How does a small antibody domain hold on to a site that is partly oily and partly polar? The surface in question mixes aromatic and aliphatic side chains on helices with charged groups and a short stretch of loop. Covering the nonpolar parts releases water, but any polar group covered with them needs a new partner.

Our target is a HigA family addiction module antitoxin from Gammaproteobacteria, and our binder is a nanobody. Every structure and outcome here is computed, and none has been tested by experiment.

The target sequence: AHHPSNRRLLFYVLIEVGMINVFNPMHPGEYIREVYMEPFNIHAADLAKYLEVSPSTLSRILNAKADLSVDMAFRLSKVLGRSPESWINLQTQYSLDKARKESADNFSVLRPIPL

The starting nanobody: QVQLQESGGGLVQAGGSLRLTCALSERSDSIKILGWFRQPPGKEREFVASLLVQLGATHYTDSVKGRFTISRDNAENTLYLQMNSLKTEDTAVYYCAAGTDAAASDPEEYDYWGQGTQVTVSS

A model of the two together, with the target as the first chain:
């Protein structure tokens, strides 16, 4: 039997624990459009139907107007694939990169709890 | 553990047809994508076609569009590749693959692989 490569297993572990940072990570909505919708010619209305969500709920995610929730991660996992954790990690990488680039000053005023 | 077994390869003249079959050893709700890849002599493994299990949607590499058809028989737990209008450039070892997290065309995203079946297209 063929053993999965150690490179693939290590890559999955590094993504799951957040050790790989993607330069300019894409929003999960862009990922859904580019990886699933465009290659497979899946229209947004059909995808919303399979996900059992309103078209407007899906549209906000596809256009990066809303974060991908845990509930949506489970729905996407059932309909398209990947684990719910994988979907959440995509959102986390995007949100952290955005916060580092756009909101750093908001957090610089915070102080550690005094010992 | 899902095991995949290809069959149906062989020697065929250009313009001919072959149907490749991939038997999956068990059903698994975790399998979300099925695919065919090929490795031409002296080249890297390349994407041919994929099928999303839940939606039934398909995707093909440009060079096989209109000539190849990926399909499956859920009752038989079998994936097919119907290959028509074969060209000498289609000569390769063909692999079926299955994934739980797979992207459409990236072989590194597929978790289970068959051993391959040789397709040789003569002029």
């Amino acid at each position: 039997a063929h053993h999965p490569s150690n490179r693939r297993l290590l890559f999955y572990v590094l993504i799951e624990v957040g050790m790989i940072n993607v330069f300019n990570p894409m929003h999960p909505g862009e990922y859904i459009r580019e990886v699933y919708m465009e290659p497979f010619n899946i229209h947004a209305a059909d995808l919303a139907k399979y996900l059992e969500v309103s078209p407007s709920t899906l549209s906000r995610i596809l256009n990066a107007k809303a974060d991908l929730s845990v509930d949506m991660a489970f729905r996407l996992s059932k309909v398209l694939g990947r684990s719910p954790e994988s979907w959440i990690n995509l959102q986390t990488q995007y949100s952290l990169d955005k916060a580092r680039k756009e909101s750093a000053d908001n957090f610089s005023v915070l102080r550690p709890i005094p010992l | 553990q899902v095991q995949l077994q290809e069959s149906g390869g062989g020697l065929v003249q250009a313009g001919g047809s072959l149907r490749l079959t991939c038997a999956l050893s068990e059903r698994s709700d975790s399998i979300k994508i099925l695919g065919w890849f090929r490795q031409p002599p002296g080249k890297e493994r390349e994407f041919v076609a994929s099928l999303l299990v839940q939606l039934g949607a398909t995707h093909y590499t440009d060079s096989v569009k209109g000539r190849f058809t990926i399909s499956r028989d859920n009752a038989e737990n079998t994936l097919y590749l119907q290959m028509n209008s074969l060209k000498t450039e289609d000569t390769a070892v063909y692999y079926c693959a299955a994934g739980t997290d797979a992207a459409a065309s990236d072989p590194e995203e597929y978790d289970y692989w068959g051993q391959g079946t040789q397709v040789t297209v003569s002029s």

Numbering runs sequentially along each chain, without an antibody scheme. We compare each variant with the parent sequence, meaning the best design so far, and changes carry forward only when they improve on it.

## Variant 1: position 54

The predicted interaction with the target is essentially unaffected by Q54P. In CDR2, Gln54 rests against the target's Val79, whereas proline meets Tyr50 instead. One contact appears to stand in for the other, and we keep the parent.

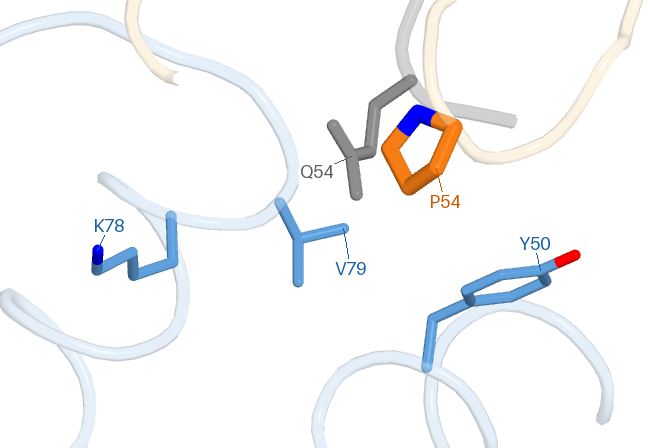
Q54P near target Tyr50, Lys78 and Val79, with the old side chain gray, the new one orange and target residues blue. Dashes in these pictures mark polar contacts in a single prediction; some don't hold up in repeat predictions, and the text doesn't count them.

## Variant 2: position 55

The L55A variant is predicted to be a far weaker binder than the parent sequence. Leu55 in CDR2 lies against the target's Ile42, Tyr50 and Val79, and with alanine no reliable complex emerges. A lone methyl group probably cannot span this hydrophobic patch.

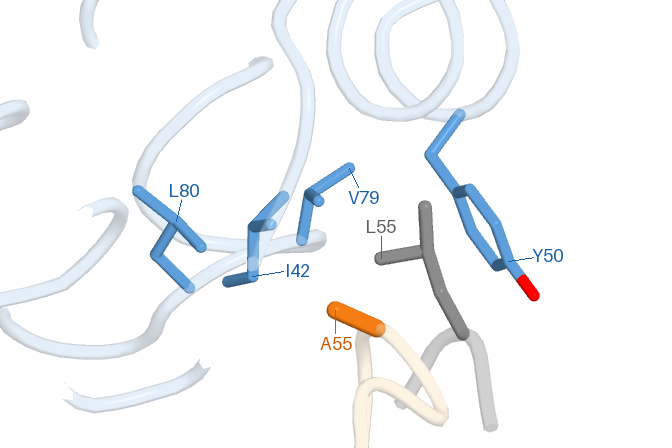
L55A with target Ile42, Tyr50, Val79 and Leu80.

## Variant 3: position 52

The target is expected to associate much less readily with the L52D variant. Leu52, also in CDR2, touches the target's Tyr36 and Phe40, while the aspartate version finds no convincing fit. Stripping water from a negative charge beside those rings is likely to be costly.

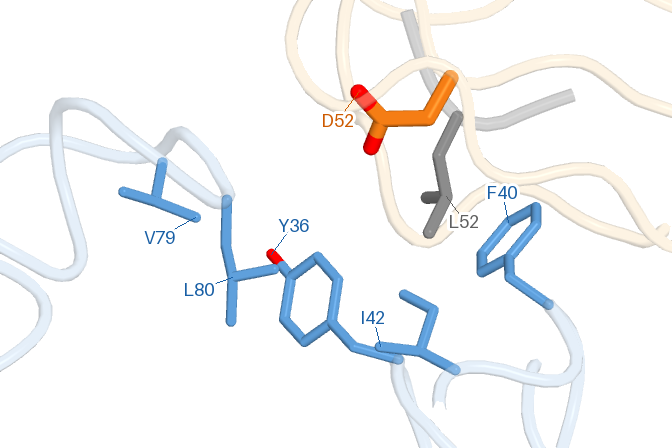
L52D among target Tyr36, Phe40, Ile42, Val79 and Leu80.

## Variant 4: position 103

The computed effect of A103Y on binding is strongly unfavorable. Ala103 in CDR3 only grazes the target's Val35, and with tyrosine the model cannot place the binder with confidence. A light contact need not mean there is room for a ring.

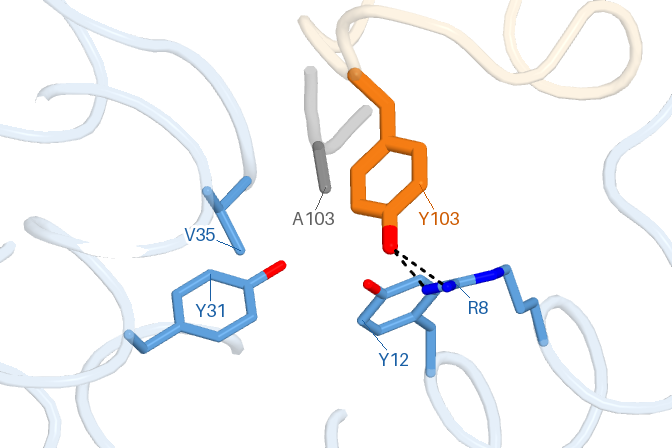
A103Y near target Arg8, Tyr12, Tyr31 and Val35.

## Variant 5: positions 101 and 111

With D101T+D111S, the modelled interaction suffers badly, and no dependable arrangement remains. In CDR3, Asp101 lies against the target's Arg82 and hydrogen-bonds to the backbone of Arg82 and Ser83, while Asp111 has no lasting contact. Losing the carboxylate at 101 is the natural suspect, although we cannot separate the two changes.

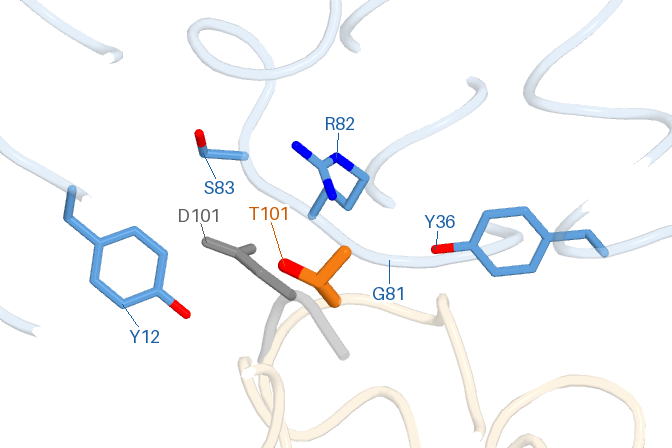
D101T, overlaid on the parent's pose, near target Tyr36, Arg82 and Ser83.

## Variant 6: position 103

The A103F variant is a much weaker predicted binder than the parent. Alanine's faint touch on the target's Val35 again gives way to an uncertain placement. Phenylalanine lacks tyrosine's hydroxyl, so the bulk of the ring looks like the shared problem.

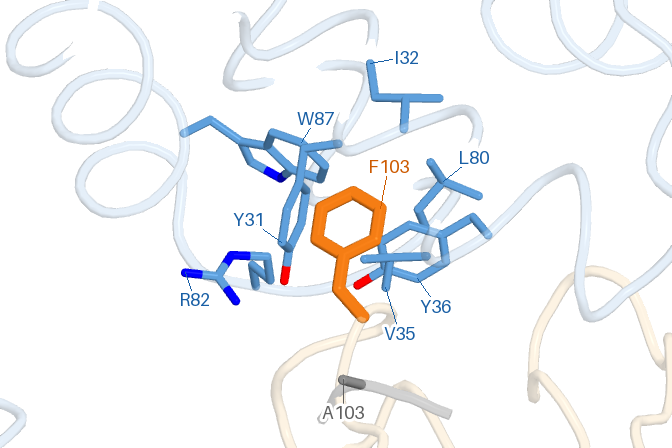
A103F, overlaid on the parent's pose, near target Tyr31, Val35, Tyr36 and Trp87.

## Variant 7: positions 51, 103 and 110

The L51M+A103L+Y110F variant is predicted to associate far less readily, with no trustworthy binding geometry. In the parent, Leu51 in CDR2 brushes the target's Phe40, Ala103 brushes Val35, and Tyr110 in CDR3 makes no steady contact. Leucine may crowd position 103, but either accompanying change could be responsible.

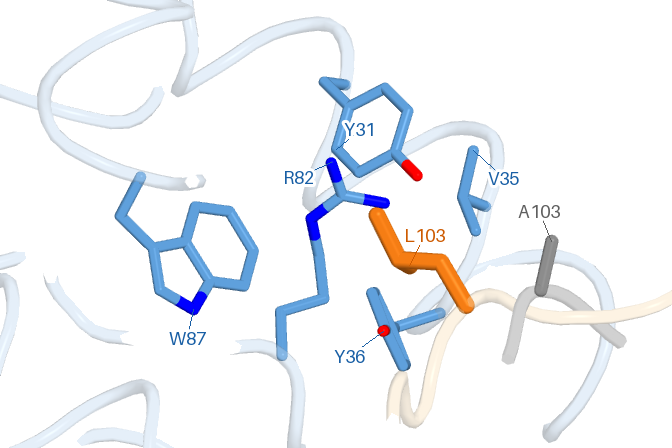
A103L, overlaid on the parent's pose, near target Tyr31, Val35 and Tyr36.

## Variant 8: positions 55, 59 and 103

L55F+H59F+A103S is computed to be highly unfavorable for binding, leaving no well-defined complex. His59 in CDR2 sits against the target's Pro39 and Phe40 and hydrogen-bonds to the Pro39 backbone, which a phenylalanine side chain cannot do. The variant also puts a ring in Leu55's hydrophobic patch and a hydroxyl near the target's Val35. Any of these could contribute.

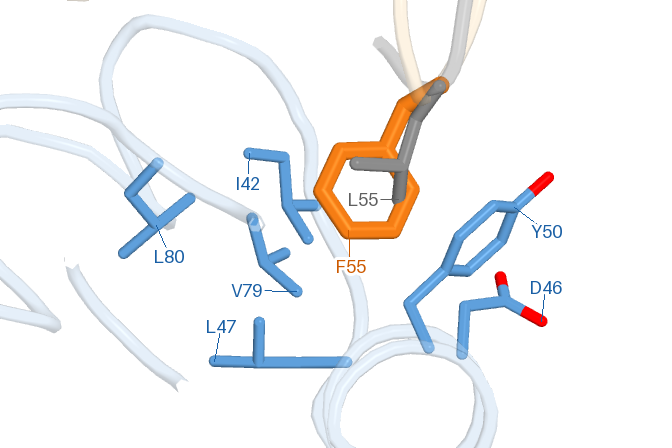
L55F with target Ile42, Asp46, Leu47, Tyr50 and Val79.

## Variant 9: positions 101, 103 and 104

The predicted interaction suffers severely with D101W+A103M+A104L, and the binder has no clear placement. The variant removes Asp101's hydrogen-bonding carboxylate and enlarges the alanines beside the target's Val35 and Phe40. This stretch of CDR3 may simply lack room for so much bulk.

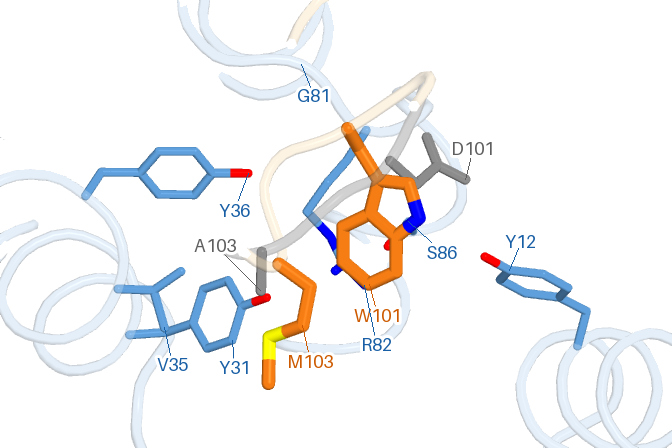
D101W and A103M, overlaid on the parent's pose, near target Val35, Tyr36 and Arg82.

## Variant 10: position 106

The D106P variant is predicted to be a stronger binder, and it becomes the parent sequence. Neither aspartate nor proline at this CDR3 position holds a contact with the target. Elsewhere, Gln54 leaves the target's Val79, and Thr100 loses its backbone hydrogen bond with Arg82. The contacts do not explain the gain, though proline might stiffen the loop in a useful shape.

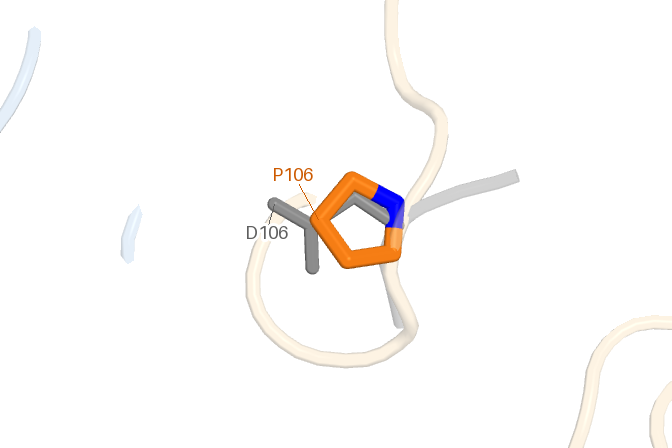
D106P, with the earlier binder overlaid on the variant's pose and no target residue close enough to draw.

## Variant 11: position 110

The target is expected to associate far less readily with the Y110H variant. Tyr110 has no persistent contact with the target, yet histidine leaves the complex poorly defined. With no direct explanation available, we can only suspect that tyrosine helps support CDR3.

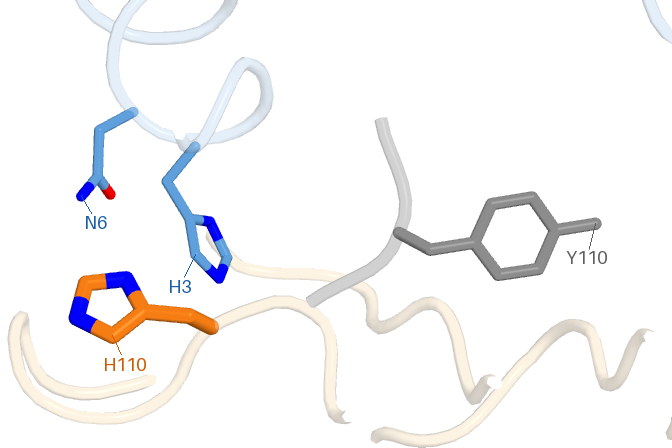
Y110H, overlaid on the parent's pose, near target His3 and Asn6.

## Variant 12: position 52

The computed effect of L52F is about neutral for binding. In this parent Leu52 touches the target's Phe40, and phenylalanine also reaches Ile42 and Leu80. The ring fits, but the extra hydrophobic contact brings no clear advantage, so leucine stays.

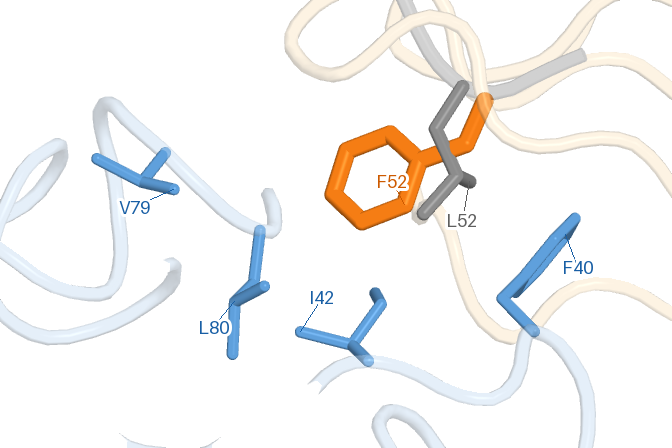
L52F with target Phe40, Ile42, Val79 and Leu80.

## Variant 13: position 28

The modelled interaction benefits from S28D, which we carry forward. Neither serine nor aspartate at this CDR1 position makes steady contact with the target. An effect on loop shape or overall charge is possible, but the contacts give no reason.

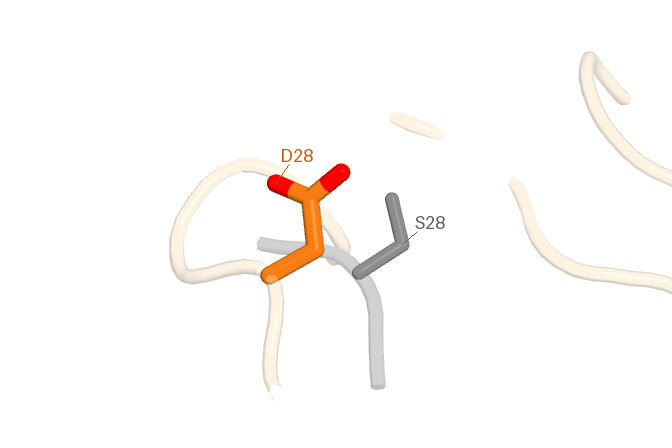
S28D, with no target residue close enough to draw.

## Variant 14: positions 58 and 101

The T58I+D101Q variant is predicted to bind much more weakly than the parent, with no credible fit. Thr58 in CDR2 only skims the target's Phe40. Asp101, by contrast, now hydrogen-bonds to the target's Tyr36 and lies against both Tyr36 and Arg82. Glutamine is longer and uncharged, which may suit that spot poorly, though it is not tested alone.

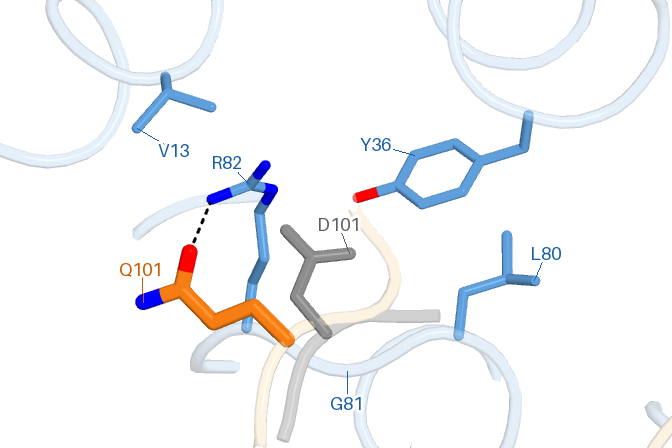
D101Q near target Tyr36, Leu80, Gly81 and Arg82.

## Variant 15: positions 33, 54 and 103

The I33V+Q54A+A103V variant is expected to associate more readily with the target, and it is our new parent. In CDR1, shortening Ile33 to valine reduces its contact with the target's Phe40 to a graze. Position 54 trades packing on the target's Val79 for a backbone hydrogen bond to Tyr50. Ala103 had come to rest on the target's Tyr36, and valine covers Val35 as well.

Other contacts appear too: the binder's Ser50 with Phe40, Leu55 with Asp46, and His59 with Pro39. Compact valine may fill space at 103 without crowding it, but the credit belongs to the changes as a set.

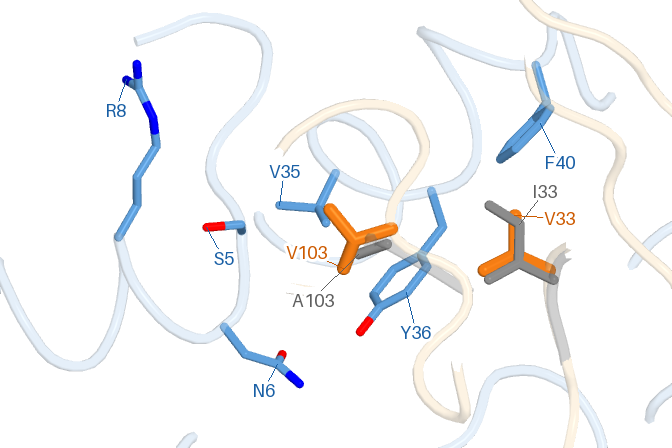
A103V and I33V with target residues including Val35, Tyr36 and Phe40.

## Variant 16: position 103

The predicted effect of V103W is strongly unfavorable for binding. Tryptophan keeps the target's Val35 and reaches Leu9 and Tyr12, but gives up Tyr36. The binder's Asp101 also stops packing on Tyr36, and Ala104 leaves Pro39. The large ring seems to gain its new neighbors by displacing the loop.

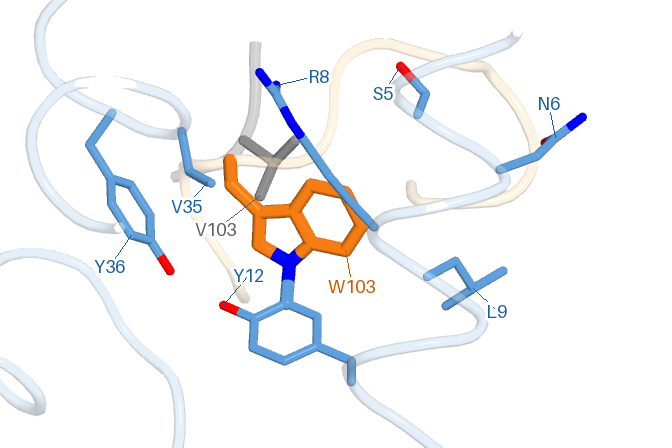
V103W near target Leu9, Tyr12, Val35 and Tyr36.

## Variant 17: positions 52 and 58

The computed interaction benefits from L52Q+T58I, and both changes carry forward. Leu52 here touches the target's Phe40 and Ile42. Glutamine keeps Phe40 and adds a hydrogen bond to the Val79 backbone. Position 58 only brushes the target's Pro39 and Phe40 before and after, and the binder's Ala102 loses its contact with Tyr36.

The new hydrogen bond is a plausible source of the gain, though the pair is not separated. Unlike aspartate, glutamine is neutral and can donate to a backbone carbonyl. Since T58I is tolerated here, D101Q also looks the likelier cause of the loss in variant 14.

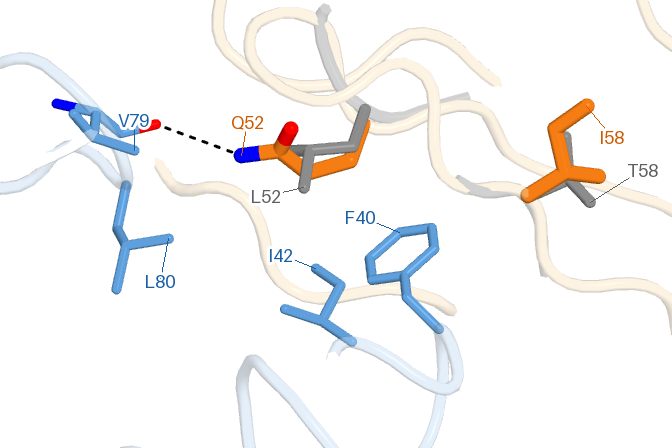
L52Q and T58I with target Phe40, Ile42, Val79 and Leu80.

## Variant 18: positions 50, 54 and 101

The S50N+A54Y+D101T variant is a far weaker predicted binder, and its placement is unresolved. It enlarges Ser50 in CDR2, which sits against the target's Phe40, and Ala54, which lightly touches Tyr50 and Val79. It also removes the aspartate that hydrogen-bonds to the target's Tyr36. Crowding, that loss, or both could account for the result.

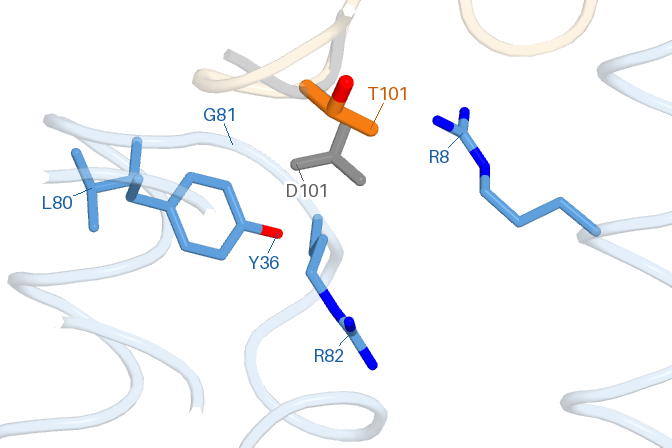
D101T, overlaid on the parent's pose, near target Tyr36, Gly81 and Arg82.

## What the target asks for

The best design is variant 17, which carries S28D+I33V+L52Q+Q54A+T58I+A103V+D106P. It has a confidently modelled interface and is predicted to bind far better than the starting nanobody.

Its sequence: QVQLQESGGGLVQAGGSLRLTCALSERDDSIKVLGWFRQPPGKEREFVASLQVALGAIHYTDSVKGRFTISRDNAENTLYLQMNSLKTEDTAVYYCAAGTDAVASPPEEYDYWGQGTQVTVSS

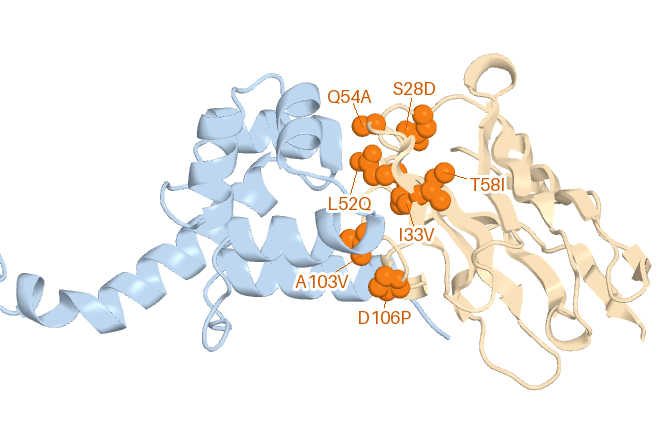
The final complex, with the target pale blue, the binder pale orange and side chains that differ from the start as orange spheres.

The predictions favor a binder that surrounds the target's Phe40, here with Ser50, Gln52, Ala57, His59 and Ala104. They favor a sizeable aliphatic side chain at 55, with leucine spanning the target's Ile42, Asp46, Leu47 and Tyr50. At 103 they favor a compact nonpolar residue, with valine resting on the target's Val35 and Tyr36.

Hydrogen bonds complete the modelled fit. The binder's Lys32, Gln52, His59 and Ala102 engage the target backbone at Lys78, Val79, Pro39 and Leu80, respectively. Asp101 bonds to the target's Tyr36 beside Arg82, and every variant replacing it fares much worse, though always in company with other changes. Away from the contacts, the predictions favor Asp28, Pro106 and Tyr110, for reasons that remain unclear.

They argue against alanine at 55, a negative charge at 52, histidine at 110 and aromatic rings at 103. On this target, the predictions reward side chains sized to their space, with polar groups placed where they have a partner.